An arginine projecting from a helix, amid serines, threonines and other basic residues, marks the site on this target, an RNA-binding S4 domain-containing protein from flowering plants (Mesangiospermae). The sequence used may be just one domain of it.

Target: EQVGKVGVSCTQIPLLAIEYEPPRTKSFKTVESSLRVDAVASAGFKISRTKLGSMISSGDVRVNWSLVSKSGATLKAGDVVSVSGMGRLKIGEIVTTKKGKYVIQLIQYL

Starting binder, a 93-residue minibinder: VEAEIKRLDKRIDRLSSFLNYLNQELEYEDDDDPDAKRKDARIDRLDDMLDKLMNRLDKIMNVYERSGDGDDADAQEIIDELNDMVDDIMRRI

Modelled complex:
């Protein structure tokens, strides 16, 4: 319920409290030399690549709906990385720089 | 063997963080600077070496998960190789 608007927001709440509340996300960009899931998700969730690799071995990491079996699996735009206990990270736009690096938009669901 | 893997994890984590820092700094340098190009190519090779290192680490984790005890001689050989790879990467920085 939003106070201070023309009152229109108040009448929309009963249908779906979630209907007009988009998922909370934090979008940022990172520069990576590789599109490996261990590198990209490490940057997105701010954990070490080795810890992410351990979670992959434990079956705690998915790309889209499939379990990740290798820390070196590559990601592409539109992929969603899910890590048990840490949430989801969507891969947005990927731009290759002149130096051959990747500028990756990361959309972290809060 | 388990304690050595933990120490290796910390070494790799520090190395990975440092390479990320270097990659971020290079994006601010002049694209046409020949010194910057040489640094970029060197760091690319170091990143490739780190990726191979991570693939080898996956093998150790699979050995422990599969058997629980693993063959200690095989695991130690891989750990020694990984430490040598870390040393080599750090020397080239």
């Amino acid at each position: 319920e939003q106070v201070g608007k023309v009152g229109v927001s108040c009448t929309q709440i009963p249908l779906l409290a979630i209907e007009y509340e988009p998922p909370r996300t934090k979008s940022f960009k990172t520069v990576e030399s590789s599109l490996r899931v261990d590198a990209v998700a490490s940057a997105g969730f701010k954990i070490s690549r080795t810890k992410l690799g351990s979670m992959i071995s434990s079956g705690d990491v998915r790309v889209n709906w499939s379990l990740v079996s290798k820390s070196g699996a590559t990601l592409k735009a539109g992929d969603v990385v899910s890590v048990s206990g840490m949430g989801r990270l969507k891969i947005g736009e990927i731009v290759t720089t002149k130096k051959g690096k990747y500028v990756i938009q990361l959309i972290q669901y809060l | 063997v388990e304690a050595e893997i933990k120490r290796l994890d910390k070494r790799i984590d520090r190395l990975s963080s440092f390479l990320n820092y270097l990659n971020q700094e290079l994006e601010y340098e002049d694209d046409d600077d020949p010194d910057a190009k040489r640094k970029d190519a060197r760091i690319d090779r170091l990143d490739d070496m780190l990726d191979k290192l991570m693939n080898r680490l996956d093998k150790i984790m699979n050995v422990y998960e599969r058997s629980g005890d693993g063959d200690d001689a095989d695991a130690q050989e891989i750990i020694d190789e990984l430490n040598d790879m870390v040393d080599d990467i750090m020397r080239r920085i």

The structures and outcomes here are all predictions, with no measured affinities behind them. Each trial alters the incumbent, the best design so far, and is compared with it.

At the outset, the binder's first helix rests against target Ser48 and Thr50, and the following loop reaches target Lys98 and Lys99. The second helix runs past target Lys101, Arg36 and that central arginine, Arg49.

## Trial 1: positions 13 and 40

Changing binder aspartate 13 to leucine and aspartate 40 to glutamate leaves predicted affinity about level, so the incumbent stays. In the first helix, Leu13 lies against target Ser48 as aspartate did. In the second, Glu40 still touches target Lys99 but loses the salt bridge to Lys101. Binder Met61 gains contact with target Ser54, while binder Ile12 and Met54 lose target Thr50, so gains and losses may offset.

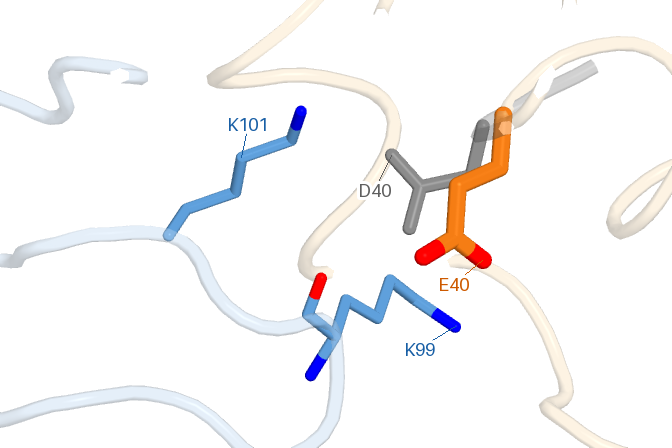
Aspartate 40 to glutamate near target Lys99 and Lys101, with the old side chain gray, the new one orange and target residues blue. Throughout, dashed lines are the polar contacts of just the one model drawn; the text follows the consensus of the predictions, so the two can differ.

## Trial 2: positions 31 and 54

Binder aspartate 31 to phenylalanine, with methionine 54 to valine, is disfavored by the calculation. The variant cannot be placed reliably, so only the old contacts offer clues. Phenylalanine cannot replace the salt bridges from loop residue Asp31 to target Lys98 and Lys99. Valine may be too short to reach target Arg49 and Thr50 from the second helix.

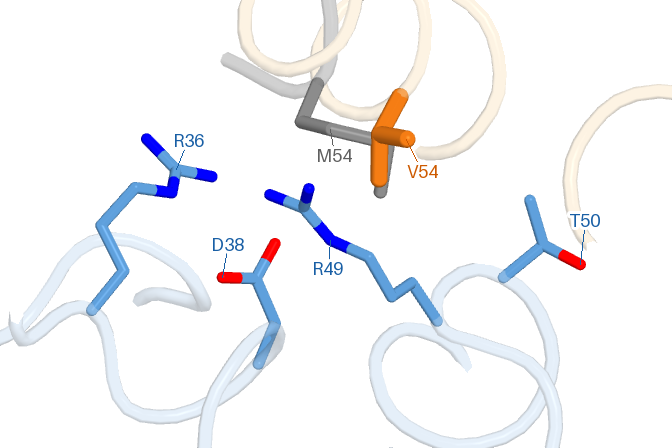
Methionine 54 to valine, with target Arg36, Asp38, Arg49 and Thr50.

## Trial 3: positions 12 and 47

With binder isoleucine 12 to histidine and aspartate 47 to glutamate, the modelled interaction gets weaker, and no dependable pose emerges. Histidine puts a polar ring where Ile12 packs against target Thr50. Glutamate may overreach the hydrogen bond from second-helix Asp47 to target Ser33. Either could be responsible.

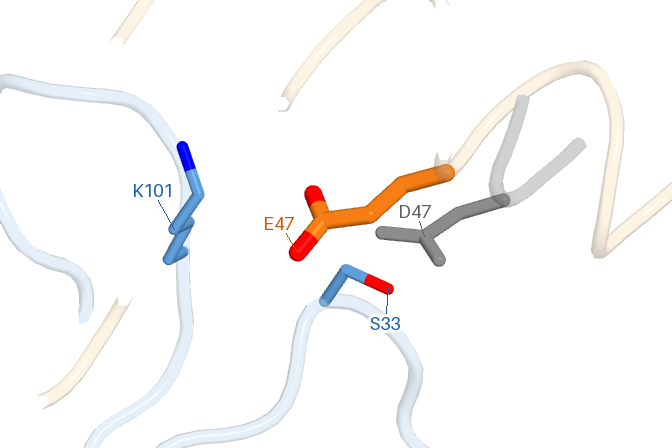
Aspartate 47 to glutamate beside target Ser33 and Lys101.

## Trial 4: positions 31 and 51

Binder aspartate 31 to serine and aspartate 51 to glutamine are together expected to reduce affinity. In the incumbent, second-helix Asp51 forms salt bridges with both target Arg36 and Arg49. The variant's placement is uncertain, but removing two negative charges plausibly lessens attraction to this basic surface.

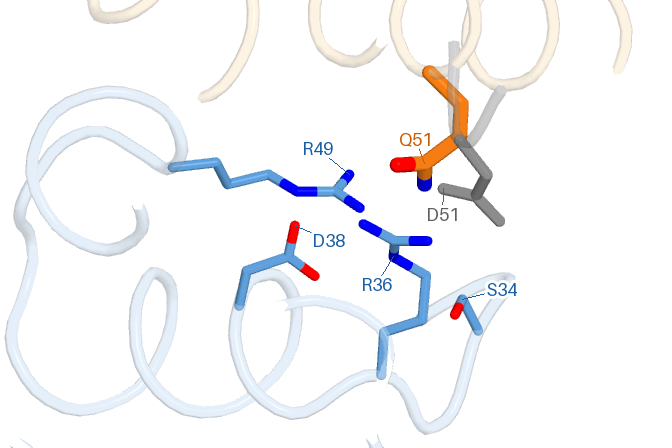
Aspartate 51 to glutamine among target Ser34, Arg36, Asp38 and Arg49.

## Trial 5: positions 31 and 51 again

The calculation disfavors binder aspartate 31 to isoleucine combined with aspartate 51 to tyrosine. No reliable complex results. Larger, more hydrophobic side chains apparently do not make up for the salt bridges to the target's lysines and arginines, though the two losses cannot be separated.

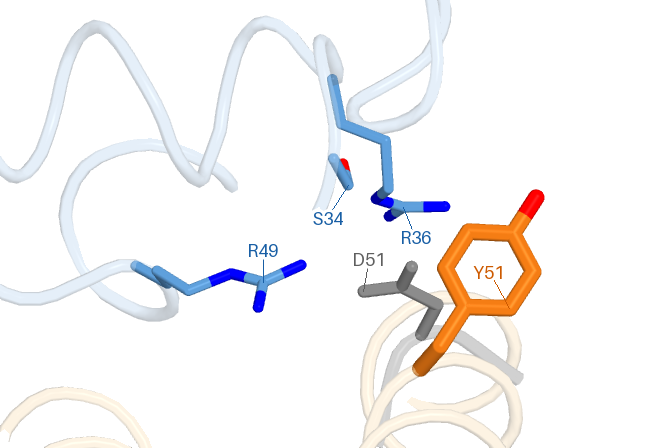
Aspartate 51 to tyrosine, overlaid on the incumbent's pose, with target Ser34, Arg36 and Arg49.

## Trial 6: positions 47 and 50

Changing binder aspartate 47 to tyrosine and leucine 50 to lysine weakens the modelled interaction and leaves the pose unresolved. Tyrosine may crowd target Ser33. Leu50, in the second helix, only grazes target Arg49, and a lysine there could bring like charges together.

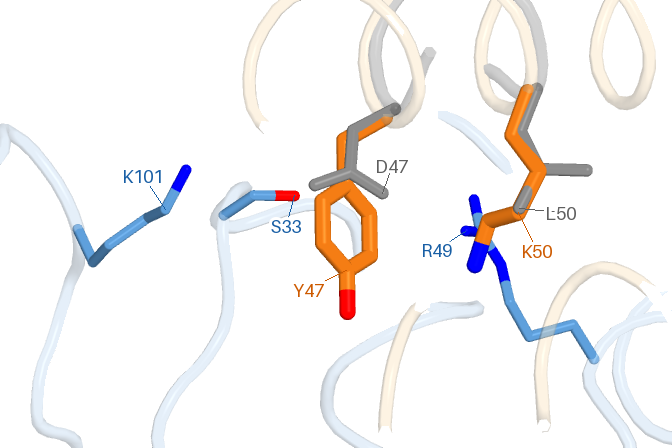
Aspartate 47 to tyrosine and leucine 50 to lysine, overlaid on the incumbent's pose, with target Ser33, Arg49 and Lys101.

## Trial 7: positions 13 and 54

Predicted affinity falls with binder aspartate 13 to isoleucine and methionine 54 to tyrosine. Without a trustworthy pose, the cause is open. Branched isoleucine may fit poorly by target Ser48, although leucine was tolerated earlier, or tyrosine's hydroxyl may be awkward near target Arg49 and Thr50.

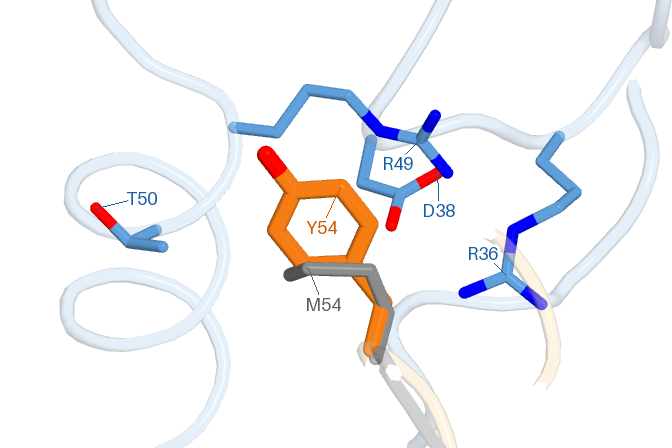
Methionine 54 to tyrosine, overlaid on the incumbent's pose, with target Arg36, Asp38, Arg49 and Thr50.

## Trial 8: positions 23 and 51

Binder asparagine 23 to threonine, alongside aspartate 51 to glutamate, is expected to reduce affinity. The complex becomes uncertain even though charge is preserved. Glutamate's extra carbon may misalign the bridges to target Arg36 and Arg49, or threonine may miss the hydrogen bond from first-helix Asn23 to target Lys101.

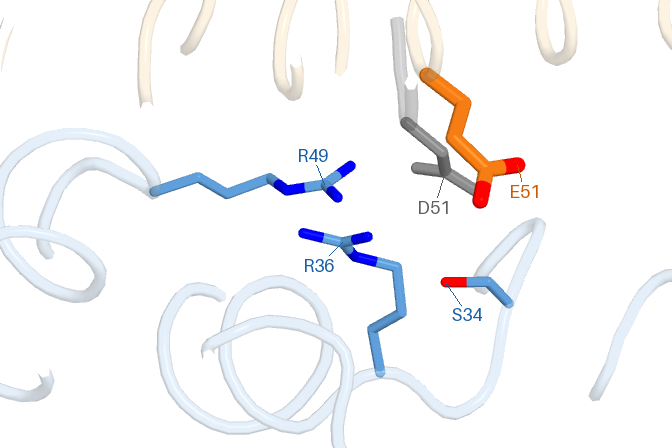
Aspartate 51 to glutamate, with target Ser34, Arg36 and Arg49.

## Trial 9: positions 50 and 51

After binder leucine 50 to methionine and aspartate 51 to proline, the modelled interaction is weaker, with no well-defined placement. Methionine is a mild substitution at the edge of target Arg49. Proline is the likelier problem, since it removes the charge facing both arginines and tends to break helices.

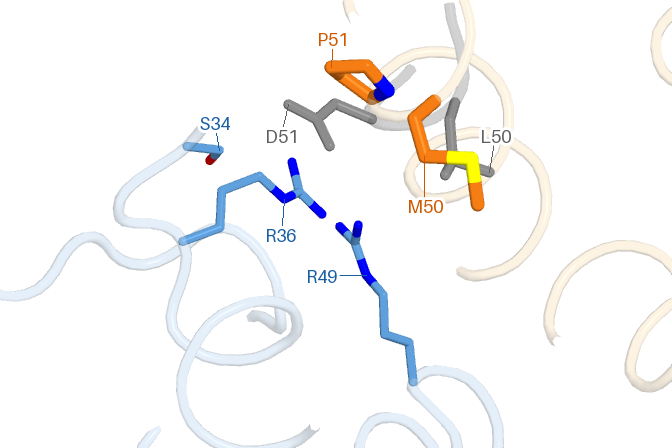
Aspartate 51 to proline and leucine 50 to methionine, with target Ser34, Arg36 and Arg49.

## Trial 10: positions 29 and 31

Binder glutamate 29 to methionine plus aspartate 31 to phenylalanine is disfavored by the calculation. Glu29's hydrogen bond to target Lys99 involves the backbone and could in principle survive, but the pose is too uncertain to tell. The loop loses two acids near target Lys98 and Lys99, probably reducing electrostatic attraction.

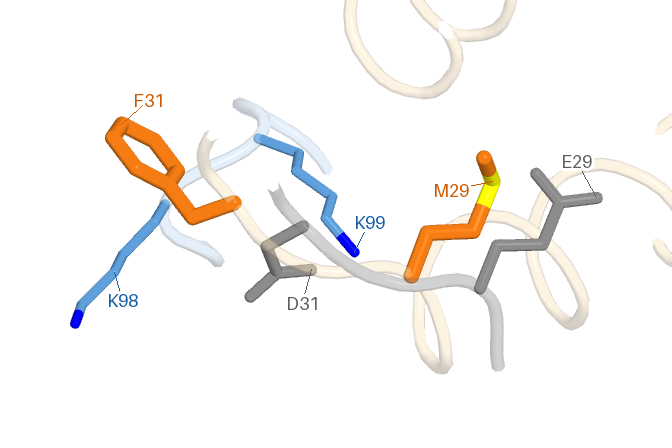
Aspartate 31 to phenylalanine and glutamate 29 to methionine, with target Lys98 and Lys99.

## Trial 11: position 27

Binder glutamate 27 to alanine makes little difference to predicted affinity, and the starting design remains the incumbent. Alanine gives up this first-helix position's packing against target Val31 and Thr97, while binder Met61 picks up target Ser54. The lost contacts appear dispensable.

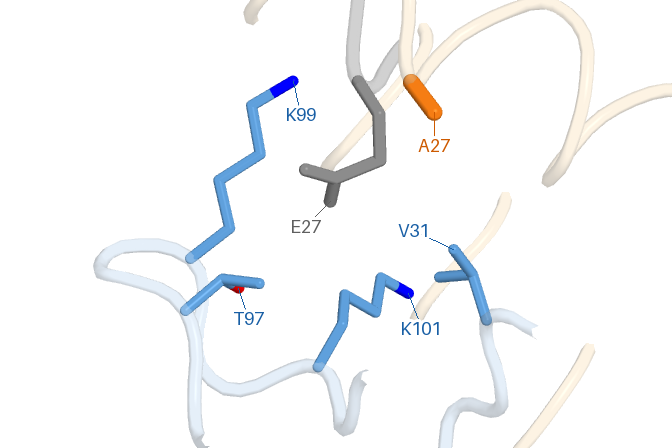
Glutamate 27 to alanine, with target Val31, Thr97, Lys99 and Lys101.

## Trial 12: positions 54 and 72

With binder methionine 54 to phenylalanine and aspartate 72 to leucine, the modelled interaction gets stronger, and both enter the incumbent. Phe54 keeps methionine's contacts with target Arg49 and Thr50, and binder Asp13 gains hydrogen bonds to target Ser48 and to Thr50's side chain and backbone. A rigid ring, larger than valine and without tyrosine's hydroxyl, may seat this region better. Third-helix position 72 has no lasting target contact before or after, but an indirect contribution remains possible.

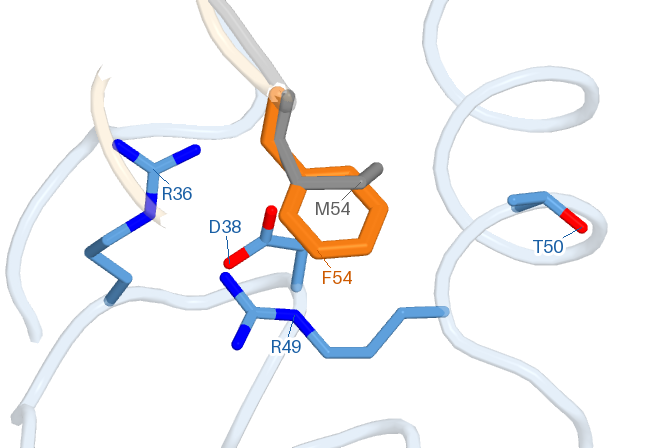
Methionine 54 to phenylalanine, with target Arg36, Asp38, Arg49 and Thr50.

## Trial 13: position 61

Binder methionine 61 to arginine is expected to enhance affinity and is carried forward. From the second helix, methionine only brushed target Ser54 and Ser57. Arginine packs against both and Gly53, and hydrogen-bonds to the backbone of Thr50. Its reach and hydrogen-bond donors seem to suit this uncharged patch of an otherwise basic site.

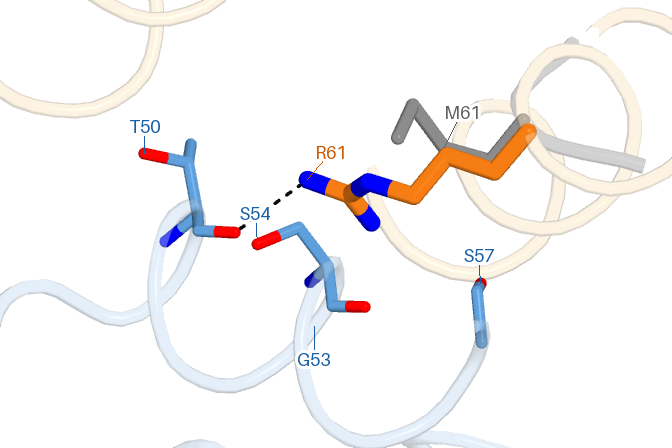
Methionine 61 to arginine, with target Thr50, Gly53, Ser54 and Ser57.

## Trial 14: positions 16 and 47

The calculation favors binder serine 16 to aspartate with aspartate 47 to asparagine, and both are kept. First-helix Ser16 scarcely reached target Arg49, whereas Asp16 packs against it and forms a salt bridge. Asp47 by now only skims target Ser33 and Lys101, while the similarly sized Asn47 settles against Ser33.

Elsewhere, binder Glu27 gains contact with target Thr97, and binder Asp40 bridges to target Lys99, which loses its backbone hydrogen bond with binder Glu29. The new pairing with Arg49 is a plausible cause of the gain, though neither change is tested alone.

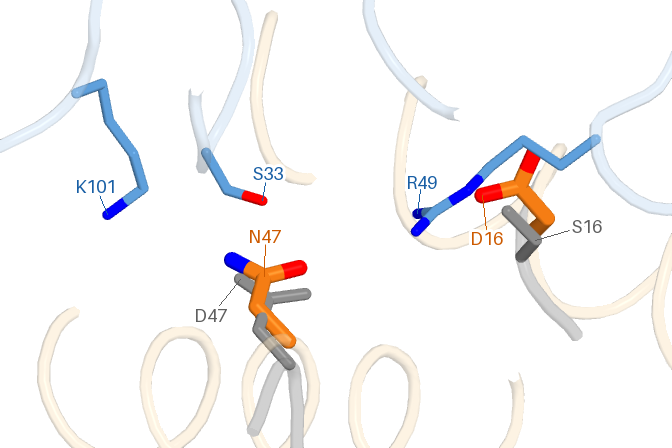
Aspartate 47 to asparagine and serine 16 to aspartate, with target Ser33, Arg49 and Lys101.

## Trial 15: positions 62 and 78

Binder asparagine 62 to aspartate and isoleucine 78 to aspartate leave the modelled interaction essentially unchanged and are not adopted. These positions, in the second and third helices, hold no persistent target contact in either form. Extra negative charge seems to add little without a partner.

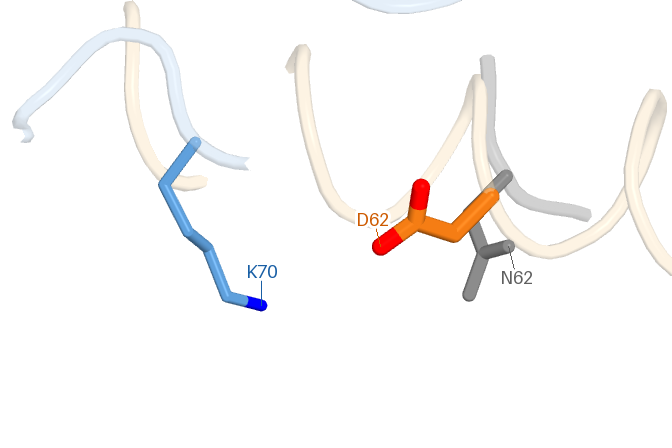
Asparagine 62 to aspartate, with target Lys70.

## Trial 16: position 65

Predicted affinity holds roughly steady with binder glutamate 65 to lysine, so glutamate stays. This second-helix position trades a hydrogen bond to target Ser57 for one to that serine's backbone, and binder Asp31 gains packing against target Lys99. A neutral partner apparently accepts either charge.

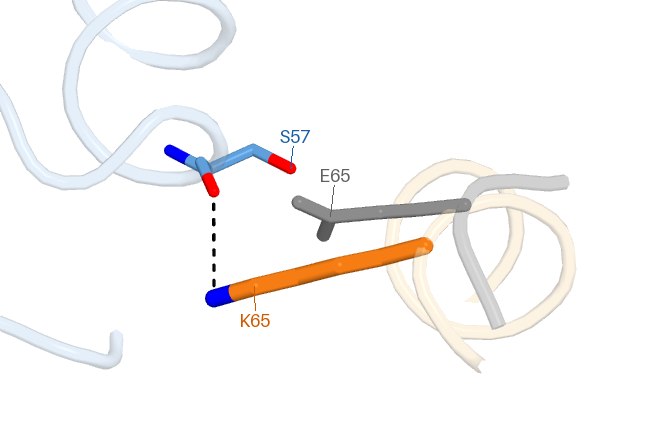
Glutamate 65 to lysine beside target Ser57.

## Trial 17: positions 62 and 88

The calculation is about indifferent to binder asparagine 62 to aspartate with aspartate 88 to serine, and the incumbent stands. Neither position 62 nor third-helix position 88 engages the target steadily, before or after. Binder Asp31 gains contact with target Lys98, to no evident benefit.

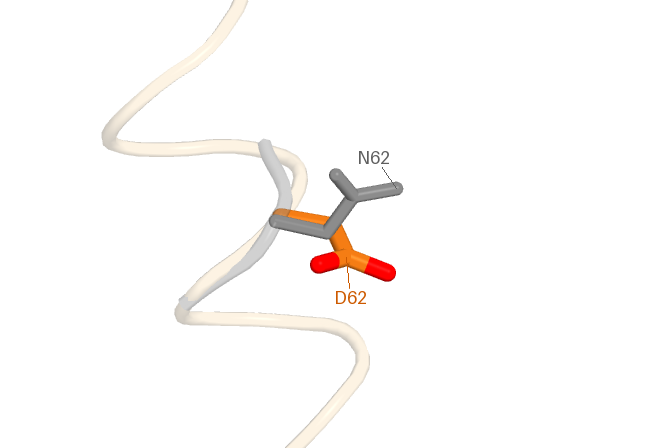
Asparagine 62 to aspartate, with no target residue close enough to be drawn.

## What the predictions favor

The best design comes from trial 14 and carries Asp16, Asn47, Phe54, Arg61 and Leu72. Its interface is modelled with confidence, and it is predicted to bind far more strongly than the start.

Final binder: VEAEIKRLDKRIDRLDSFLNYLNQELEYEDDDDPDAKRKDARIDRLNDMLDKLFNRLDKIRNVYERSGDGDLADAQEIIDELNDMVDDIMRRI

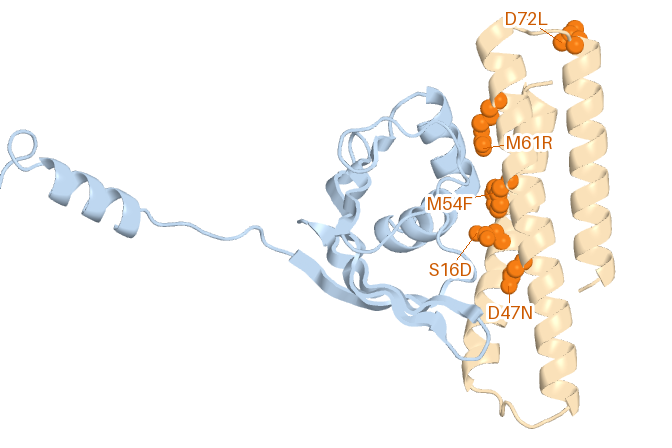
The final complex, with the target pale blue, the binder pale orange and side chains that differ from the start as orange spheres.

The predictions favor acids placed directly against the target's basic residues. Binder Asp16 and Asp51 share target Arg49, with Asp51 also holding Arg36. Binder Asp31 and Asp40 meet target Lys99, and binder Asp44 meets Lys101.

Around target Thr50, they favor hydrophobic packing from binder Ile12 and Phe54, with hydrogen bonds from binder Asp13 and the long Arg61. Compact polar side chains suit the rest: binder Asn47 at target Ser33, Asn55 at Arg36 and Asp58 at Ser71. Binder positions 27 and 65 are more forgiving.

Avoid replacing binder Asp31 or Asp51, adding bulk at position 47 or putting lysine next to target Arg49. Every such variant is disfavored by the calculation, although each also carries a second change. Acids that lack a partner on the target bring no predicted gain.